Interviewer: A glutamate lies among the hydrophobic strand residues of this site. It belongs to our target, a thioesterase domain-containing protein from the Bacteroidota/Chlorobiota group.

The target sequence: MNEIEQKLKIIEESLTKFKFKVSGRVKFHEVDSYSIVHNLQYFYWLEWARIEYLRQLLSRESGKISIYEFPVMSAHAEIDYFNTASFDDAYEVFTRISFIKNSSFGFENIIRLESGLLLAKASIVLVNINFKTRQPERISDEIRELVRNYEGENVLFID

The starting minibinder: MSKLARKLIENAKQLIGQGAEARIELGGELVPVETEEEVLALFEEYPDVTSANRILTDENGYELSLPYTKYDIKELEEEEQ

Predicted structure:
Amino acid sequence: MNEIEQKLKIIEESLTKFKFKVSGRVKFHEVDSYSIVHNLQYFYWLEWARIEYLRQLLSRESGKISIYEFPVMSAHAEIDYFNTASFDDAYEVFTRISFIKNSSFGFENIIRLESGLLLAKASIVLVNINFKTRQPERISDEIRELVRNYEGENVLFID
Amino acid sequence: MSKLARKLIENAKQLIGQGAEARIELGGELVPVETEEEVLALFEEYPDVTSANRILTDENGYELSLPYTKYDIKELEEEEQ
């Protein structure tokens, strides 16, 4: 009984670690035959949020890094679903980088309605790649410094 | 010791040095580890492990997953060559 409530409380308290969010409203084409957002649609919202996160992160210093100069491929995704959303609901996607390894890094995402109802929690792993060879490539020191400055103590560096 | 186990030990040492609480997921079980010796003992008990997932619990109980992906394994193999 209380296990789910405890998990949701912990997730809600973790929102203080998130410095970035995007906001949207459920569009008509995003709902299924039950008039609710299909669970697969959340992955499109996660991708949108990641791109916006990276766009703002990479622009934070002089000589900004284009998002096209940081090519990545998806390596892993996990998602927990808690509640559903309906057409025209206002939602938020909280996004942060939680860890950086040599060539890979992880995003944590929390999706909730503006009302505060938690919809989902996700963990996504991306790999920095060489665009031509598609092989893993070490994440540059410039990008590491941007992440360290933005996320502070909330990001783990694992080398 | 396998390359995966050696890399997991290195990562655990780094995380423990940063004060993180760690659990290793093996075969559907979450096993807490606080020291390098505990990580070593775990891999001695499960010597045929070829993959592992790691779960960290932060100071508030939030669970963070750090999976060891095929790209991590591929990177290790290519460094050998």

How do they meet?

Designer: All structures and binding effects here are calculated, and none is measured. That glutamate, target Glu108, hydrogen-bonds to Tyr62 on the binder's fourth strand. The binder's first helix meets the target's tail around Ile158, and its third helix lies near target Pro136. Each candidate alters the binder and is compared with the parent, the best design so far.

Interviewer: What does Gln18Tyr/Asp58His/Asn60Ile do?

Designer: Computed binding goes down, and no reliable pose emerges. In the parent, Gln18 hydrogen-bonds to target Phe157's backbone and Asp58 forms a salt bridge with target Lys17. Losing either could matter.

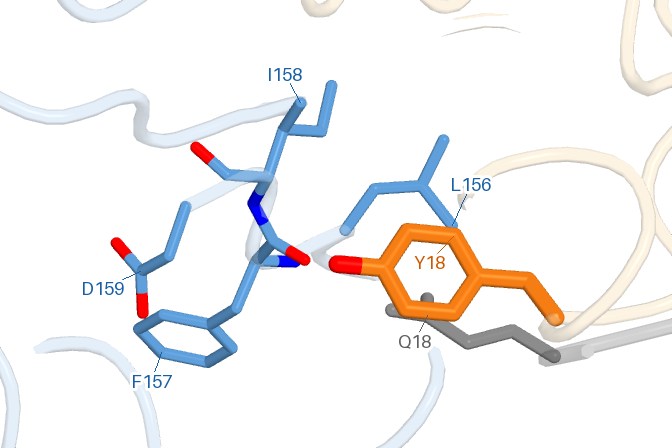
Gln18Tyr, overlaid on the parent's pose near target Phe157 and Ile158, with the old side chain gray, the new one orange and target residues blue. Each close-up shows one of several predicted models, with close polar atoms joined by dashes; the text goes by what most predictions agree on, which may be fewer bonds.

Interviewer: And Lys7Gln, in the first helix?

Designer: It is predicted to be damaging, and the pose is uncertain. Lys7 only grazes target Asp159, so contacts explain little, though its positive charge may suit that acidic tail.

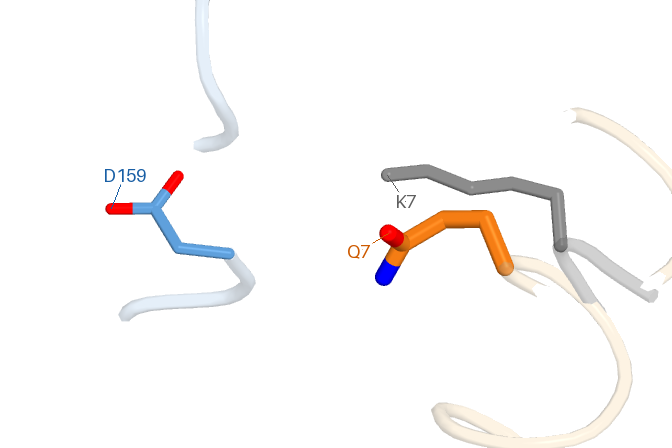
Lys7Gln beside target Asp159.

Interviewer: How does Leu64Asn/Leu66Ala/Glu78Gln fare?

Designer: Computed binding goes up, making this the parent. On the fourth strand, Asn64 keeps target Glu108 but loses Ser98, and Ala66 keeps target Phe99 but loses Ile158. Gln78 brushes target Gln135 and Pro136, while Ala20 gains target Leu156. Smaller side chains may let the binder settle differently, but no substitution can be credited alone.

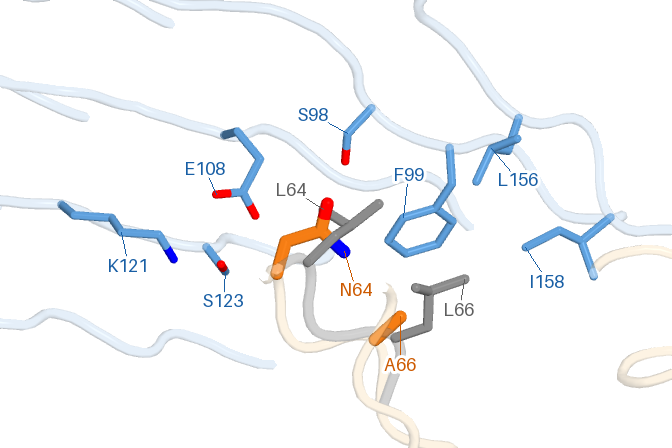
Leu64Asn/Leu66Ala with target Ser98, Phe99, Glu108 and Ile158.

Interviewer: What about Asn60Leu/Asp72Glu/Gln78Leu?

Designer: A much weaker binder is expected, with no dependable pose. Two lightly contacting amides become hydrophobic, and lengthening Asp72 may disturb its salt bridge to target Lys101.

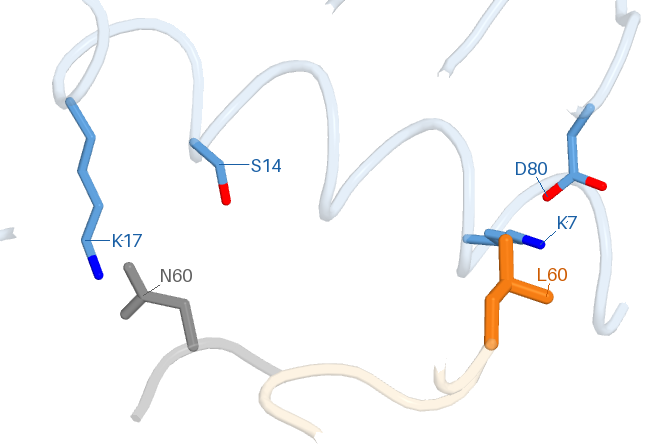
Asn60Leu, overlaid on the parent's pose near target Ser14 and Lys17.

Interviewer: Tyr62His/Gln78Glu?

Designer: Computed binding drops sharply, and the binder cannot be placed reliably. Besides bonding to target Glu108, Tyr62 rests against target Ile11, Ser14 and Lys121. The shorter histidine probably cannot do both jobs, although the restored charge at 78 could contribute.

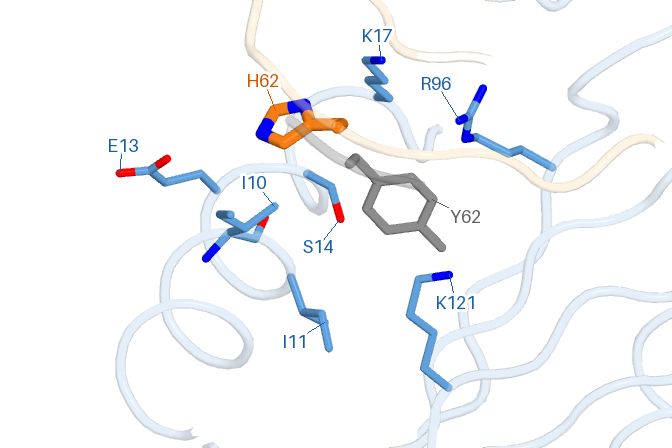
Tyr62His among target Ile11, Ser14 and Lys121.

Interviewer: What happens with Arg54Met/Ala66Tyr?

Designer: The pair is predicted to be advantageous and is carried forward. Methionine on the third strand makes no lasting contact, but removes a positive charge near target Lys101, plausibly easing repulsion. Tyr66 extends beyond target Phe99 to Leu156 and Ile158. Either could be responsible.

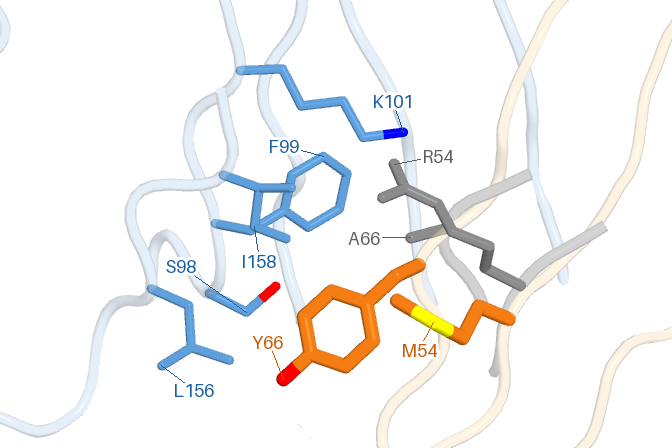
Arg54Met/Ala66Tyr near target Phe99, Lys101, Leu156 and Ile158.

Interviewer: And Lys7Tyr/Tyr62Trp/Tyr71Arg?

Designer: That is predicted to be severely damaging, leaving no trustworthy pose. In this parent, Lys7 hydrogen-bonds to target Asp159's backbone, and Tyr71 covers target Met73, Ala75, Val127 and Pro136. Arginine seems ill suited to that hydrophobic patch, and tryptophan lacks Tyr62's hydroxyl.

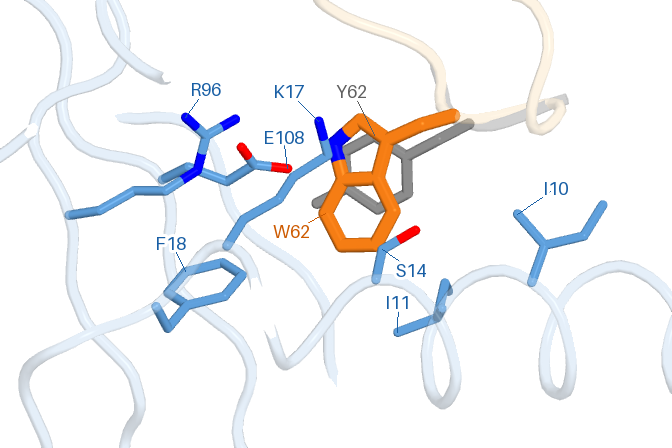
Tyr62Trp, overlaid on the parent's pose near target Ile11, Ser14 and Glu108.

Interviewer: How about Lys7Phe/Asn53Ser/Tyr62Phe?

Designer: Computed binding falls steeply, again without a credible pose. Three hydrogen bonds to the target are at stake: Lys7 to Asp159, Asn53 to Glu78 and Tyr62 to Glu108. Their effects cannot be separated.

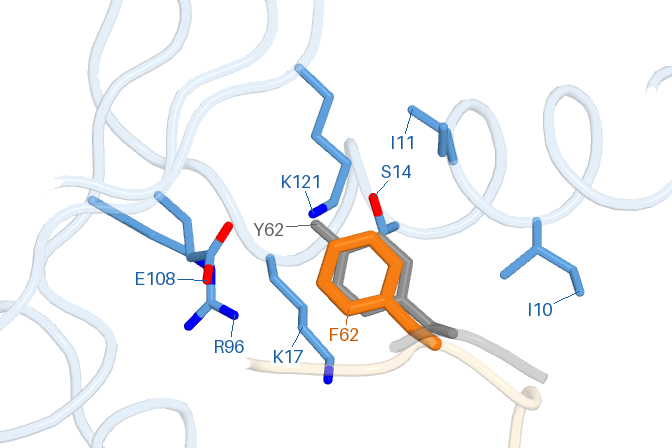
Tyr62Phe with target Ile11, Glu108 and Lys121.

Interviewer: What of Asn60Phe/Tyr62Phe/Lys74Ala?

Designer: This candidate is expected to be a far weaker binder. Phe60, in a loop, gains packing on target Glu13, Ser14 and Lys17, while Ala74 gives up a faint contact with target Gln135. Phe62 still meets target Ile11 and Lys121 but loses Glu108, suggesting that the ring cannot do tyrosine's job without the hydroxyl.

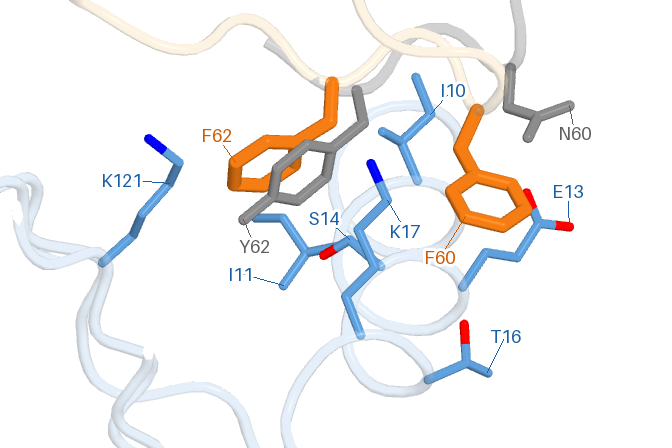
Asn60Phe/Tyr62Phe by target Ile11, Glu13, Ser14 and Lys17.

Interviewer: And Asn60Leu/Tyr62Gln?

Designer: Computed binding goes far down. Leu60 finds no stable partner, and Gln62 merely skims the target's helix. Binder Glu63 also loses its backbone hydrogen bond to target Lys121, so polarity without the ring may not hold this strand in place.

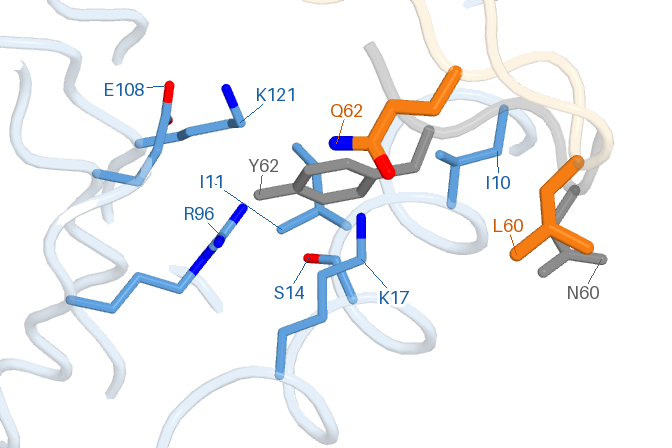
Asn60Leu/Tyr62Gln near target Ser14, Lys17, Glu108 and Lys121.

Interviewer: What does Asn11His do?

Designer: It is predicted to be tolerated, with essentially no change, so the parent stays. Both side chains lie against target Ile158 from the first helix, which may explain the tie.

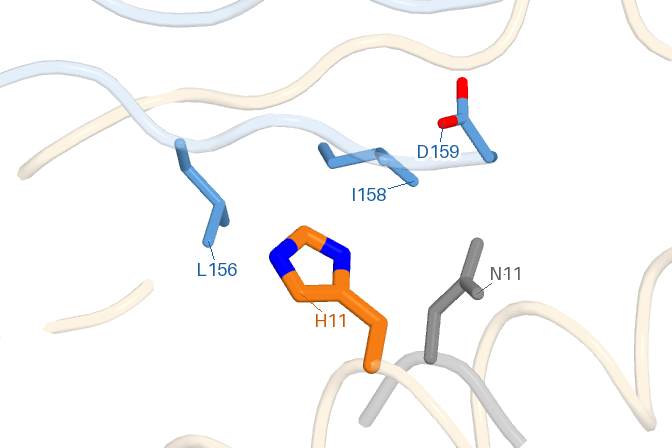
Asn11His beside target Ile158.

Interviewer: Asn11Arg/Tyr71Phe?

Designer: Expect a weaker binder. Arg11 trades target Ile158 for Asp159, and Phe71 keeps target Met73, Val127 and Pro136 but loses Ala75. Thinner hydrophobic packing at either position could be the cause.

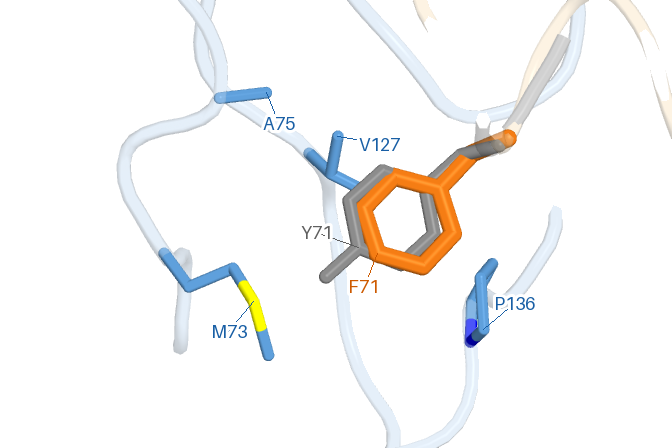
Tyr71Phe with target Met73, Ala75, Val127 and Pro136.

Interviewer: How does Met54Phe/Asn64Ile/Lys74Gln compare?

Designer: It is expected to be a stronger binder and becomes the parent. Ile64 exchanges asparagine's hydrogen bond to target Arg96 for packing on target Ser98, Phe99 and Glu108, where a branched hydrophobic side chain plausibly fits well. Gln74 settles against target Pro136, and Phe54 has no persistent target contact. The credit belongs to the set.

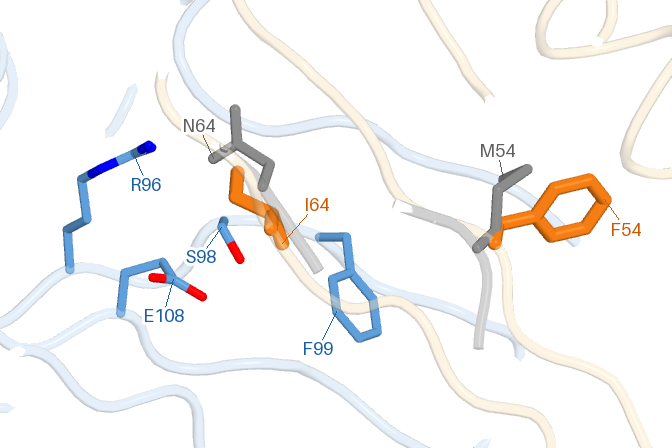
Met54Phe/Asn64Ile near target Arg96, Ser98, Phe99 and Glu108.

Interviewer: And Gln18His/Glu59Asp/Tyr62Thr?

Designer: The combination is predicted to be highly damaging. His18 rests on target Leu156, but the shorter Asp59 loses glutamate's salt bridge to target Lys17. Thr62 no longer reaches target Glu108, and binder Ile64 loses target Phe99 and Glu108, as though the strand has loosened.

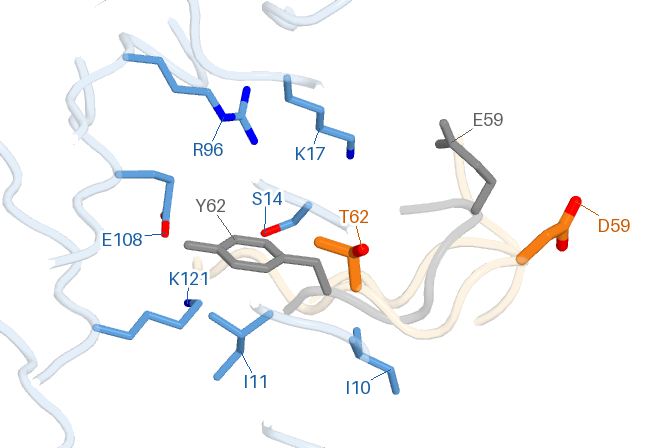
Glu59Asp/Tyr62Thr near target Lys17, Glu108 and Lys121.

Interviewer: What about Tyr66Ala?

Designer: Computed binding rises, and this substitution is kept. Alanine retains target Phe99 while giving up Lys101 and Ile158. Binder Leu56 now reaches target Phe99 and Leu156, and Asp58 swaps its salt bridge with target Lys17 for a hydrogen bond to Ser14. Removing the ring may make room for Leu56. Tyrosine arrived alongside Arg54Met, so that earlier gain may owe more to position 54, or to different neighbors.

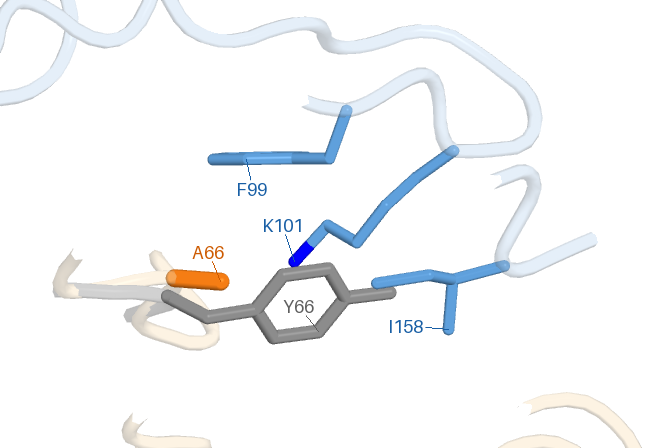
Tyr66Ala with target Phe99, Lys101 and Ile158.

Interviewer: Asn11Ser/Ala66Gly/Pro67Trp?

Designer: Computed binding goes down heavily. Ser11 scarcely reaches target Ile158, and Gly66 only grazes target Phe99. Trp67 hydrogen-bonds to target His76 and keeps the backbone bond to Lys101, but loses proline's packing on target Val125. Adding glycine while removing proline may also make the strand too flexible.

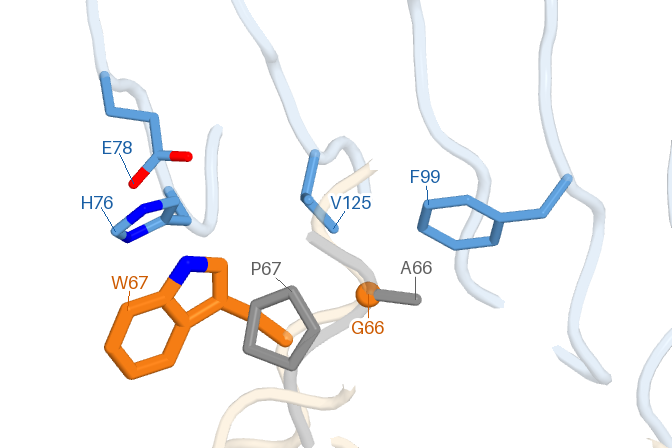
Ala66Gly/Pro67Trp near target His76, Phe99 and Val125.

Interviewer: And Gln14His/Ala20Ile/Tyr62Ala?

Designer: A considerably weaker binder is expected. His14 bonds to target Phe157's backbone but surrenders glutamine's contacts with Ile158 and Asp159. Ile20 meets target Leu156, as alanine does. Ala62 loses target Ile11, Glu108 and Lys121, so two parts of the interface appear to suffer together.

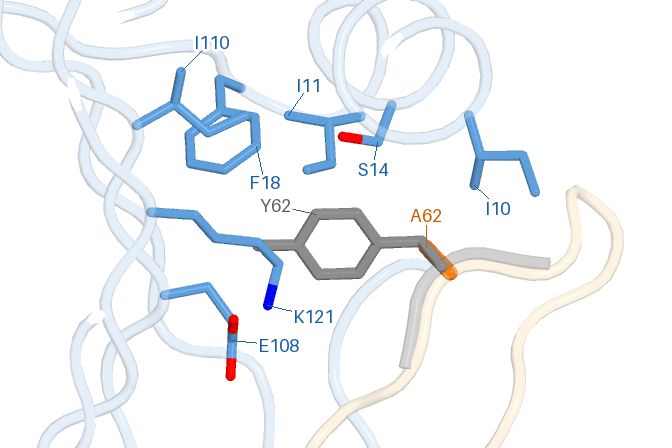
Tyr62Ala among target Ile11, Ser14, Glu108 and Lys121.

Interviewer: Which design comes out best overall?

Designer: The Tyr66Ala candidate, expected to be a far stronger binder than the start. It carries Arg54Phe/Leu64Ile/Leu66Ala/Lys74Gln/Glu78Gln.

Its sequence: MSKLARKLIENAKQLIGQGAEARIELGGELVPVETEEEVLALFEEYPDVTSANFILTDENGYEISAPYTKYDIQELEQEEQ

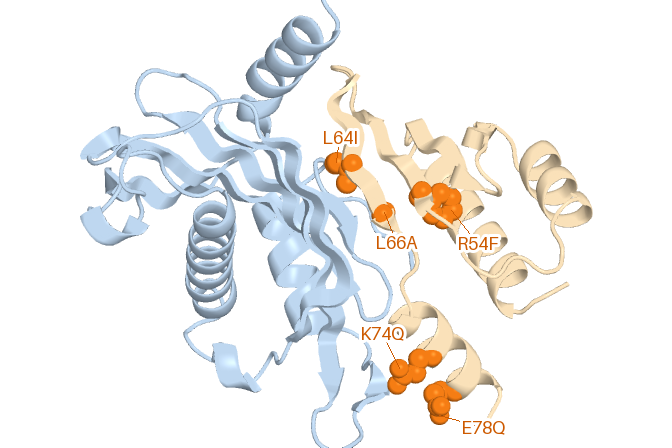
The final complex, with the target pale blue, the binder pale orange and side chains that differ from the start as orange spheres.

Interviewer: What does this target want from a binder?

Designer: The predictions favor tyrosine at binder position 62, with its ring against target Ile11 and Lys121 and its hydroxyl on Glu108. Every candidate replacing it loses heavily in computed binding, although each has other substitutions too. Around target Phe99, they favor hydrophobic Leu56 and Ile64 with a small Ala66, followed by Pro67 against target Val125.

They also favor Lys7 and Gln14 hydrogen-bonding to the target's tail, asparagine or histidine at 11, and Tyr71 on the hydrophobic patch around target Val127. The best design pairs acidic Glu59 and Asp72 with target Lys17 and Lys101, and sets neutral Gln74 and Gln78 by target Gln135.

The predictions argue against removing Lys7's charge and, with Ile64 present, against tyrosine at 66. More tentatively, since these come only in combinations, they disfavor a positive charge at 54 or 71, hydrophobic residues at 60, and glycine at 66.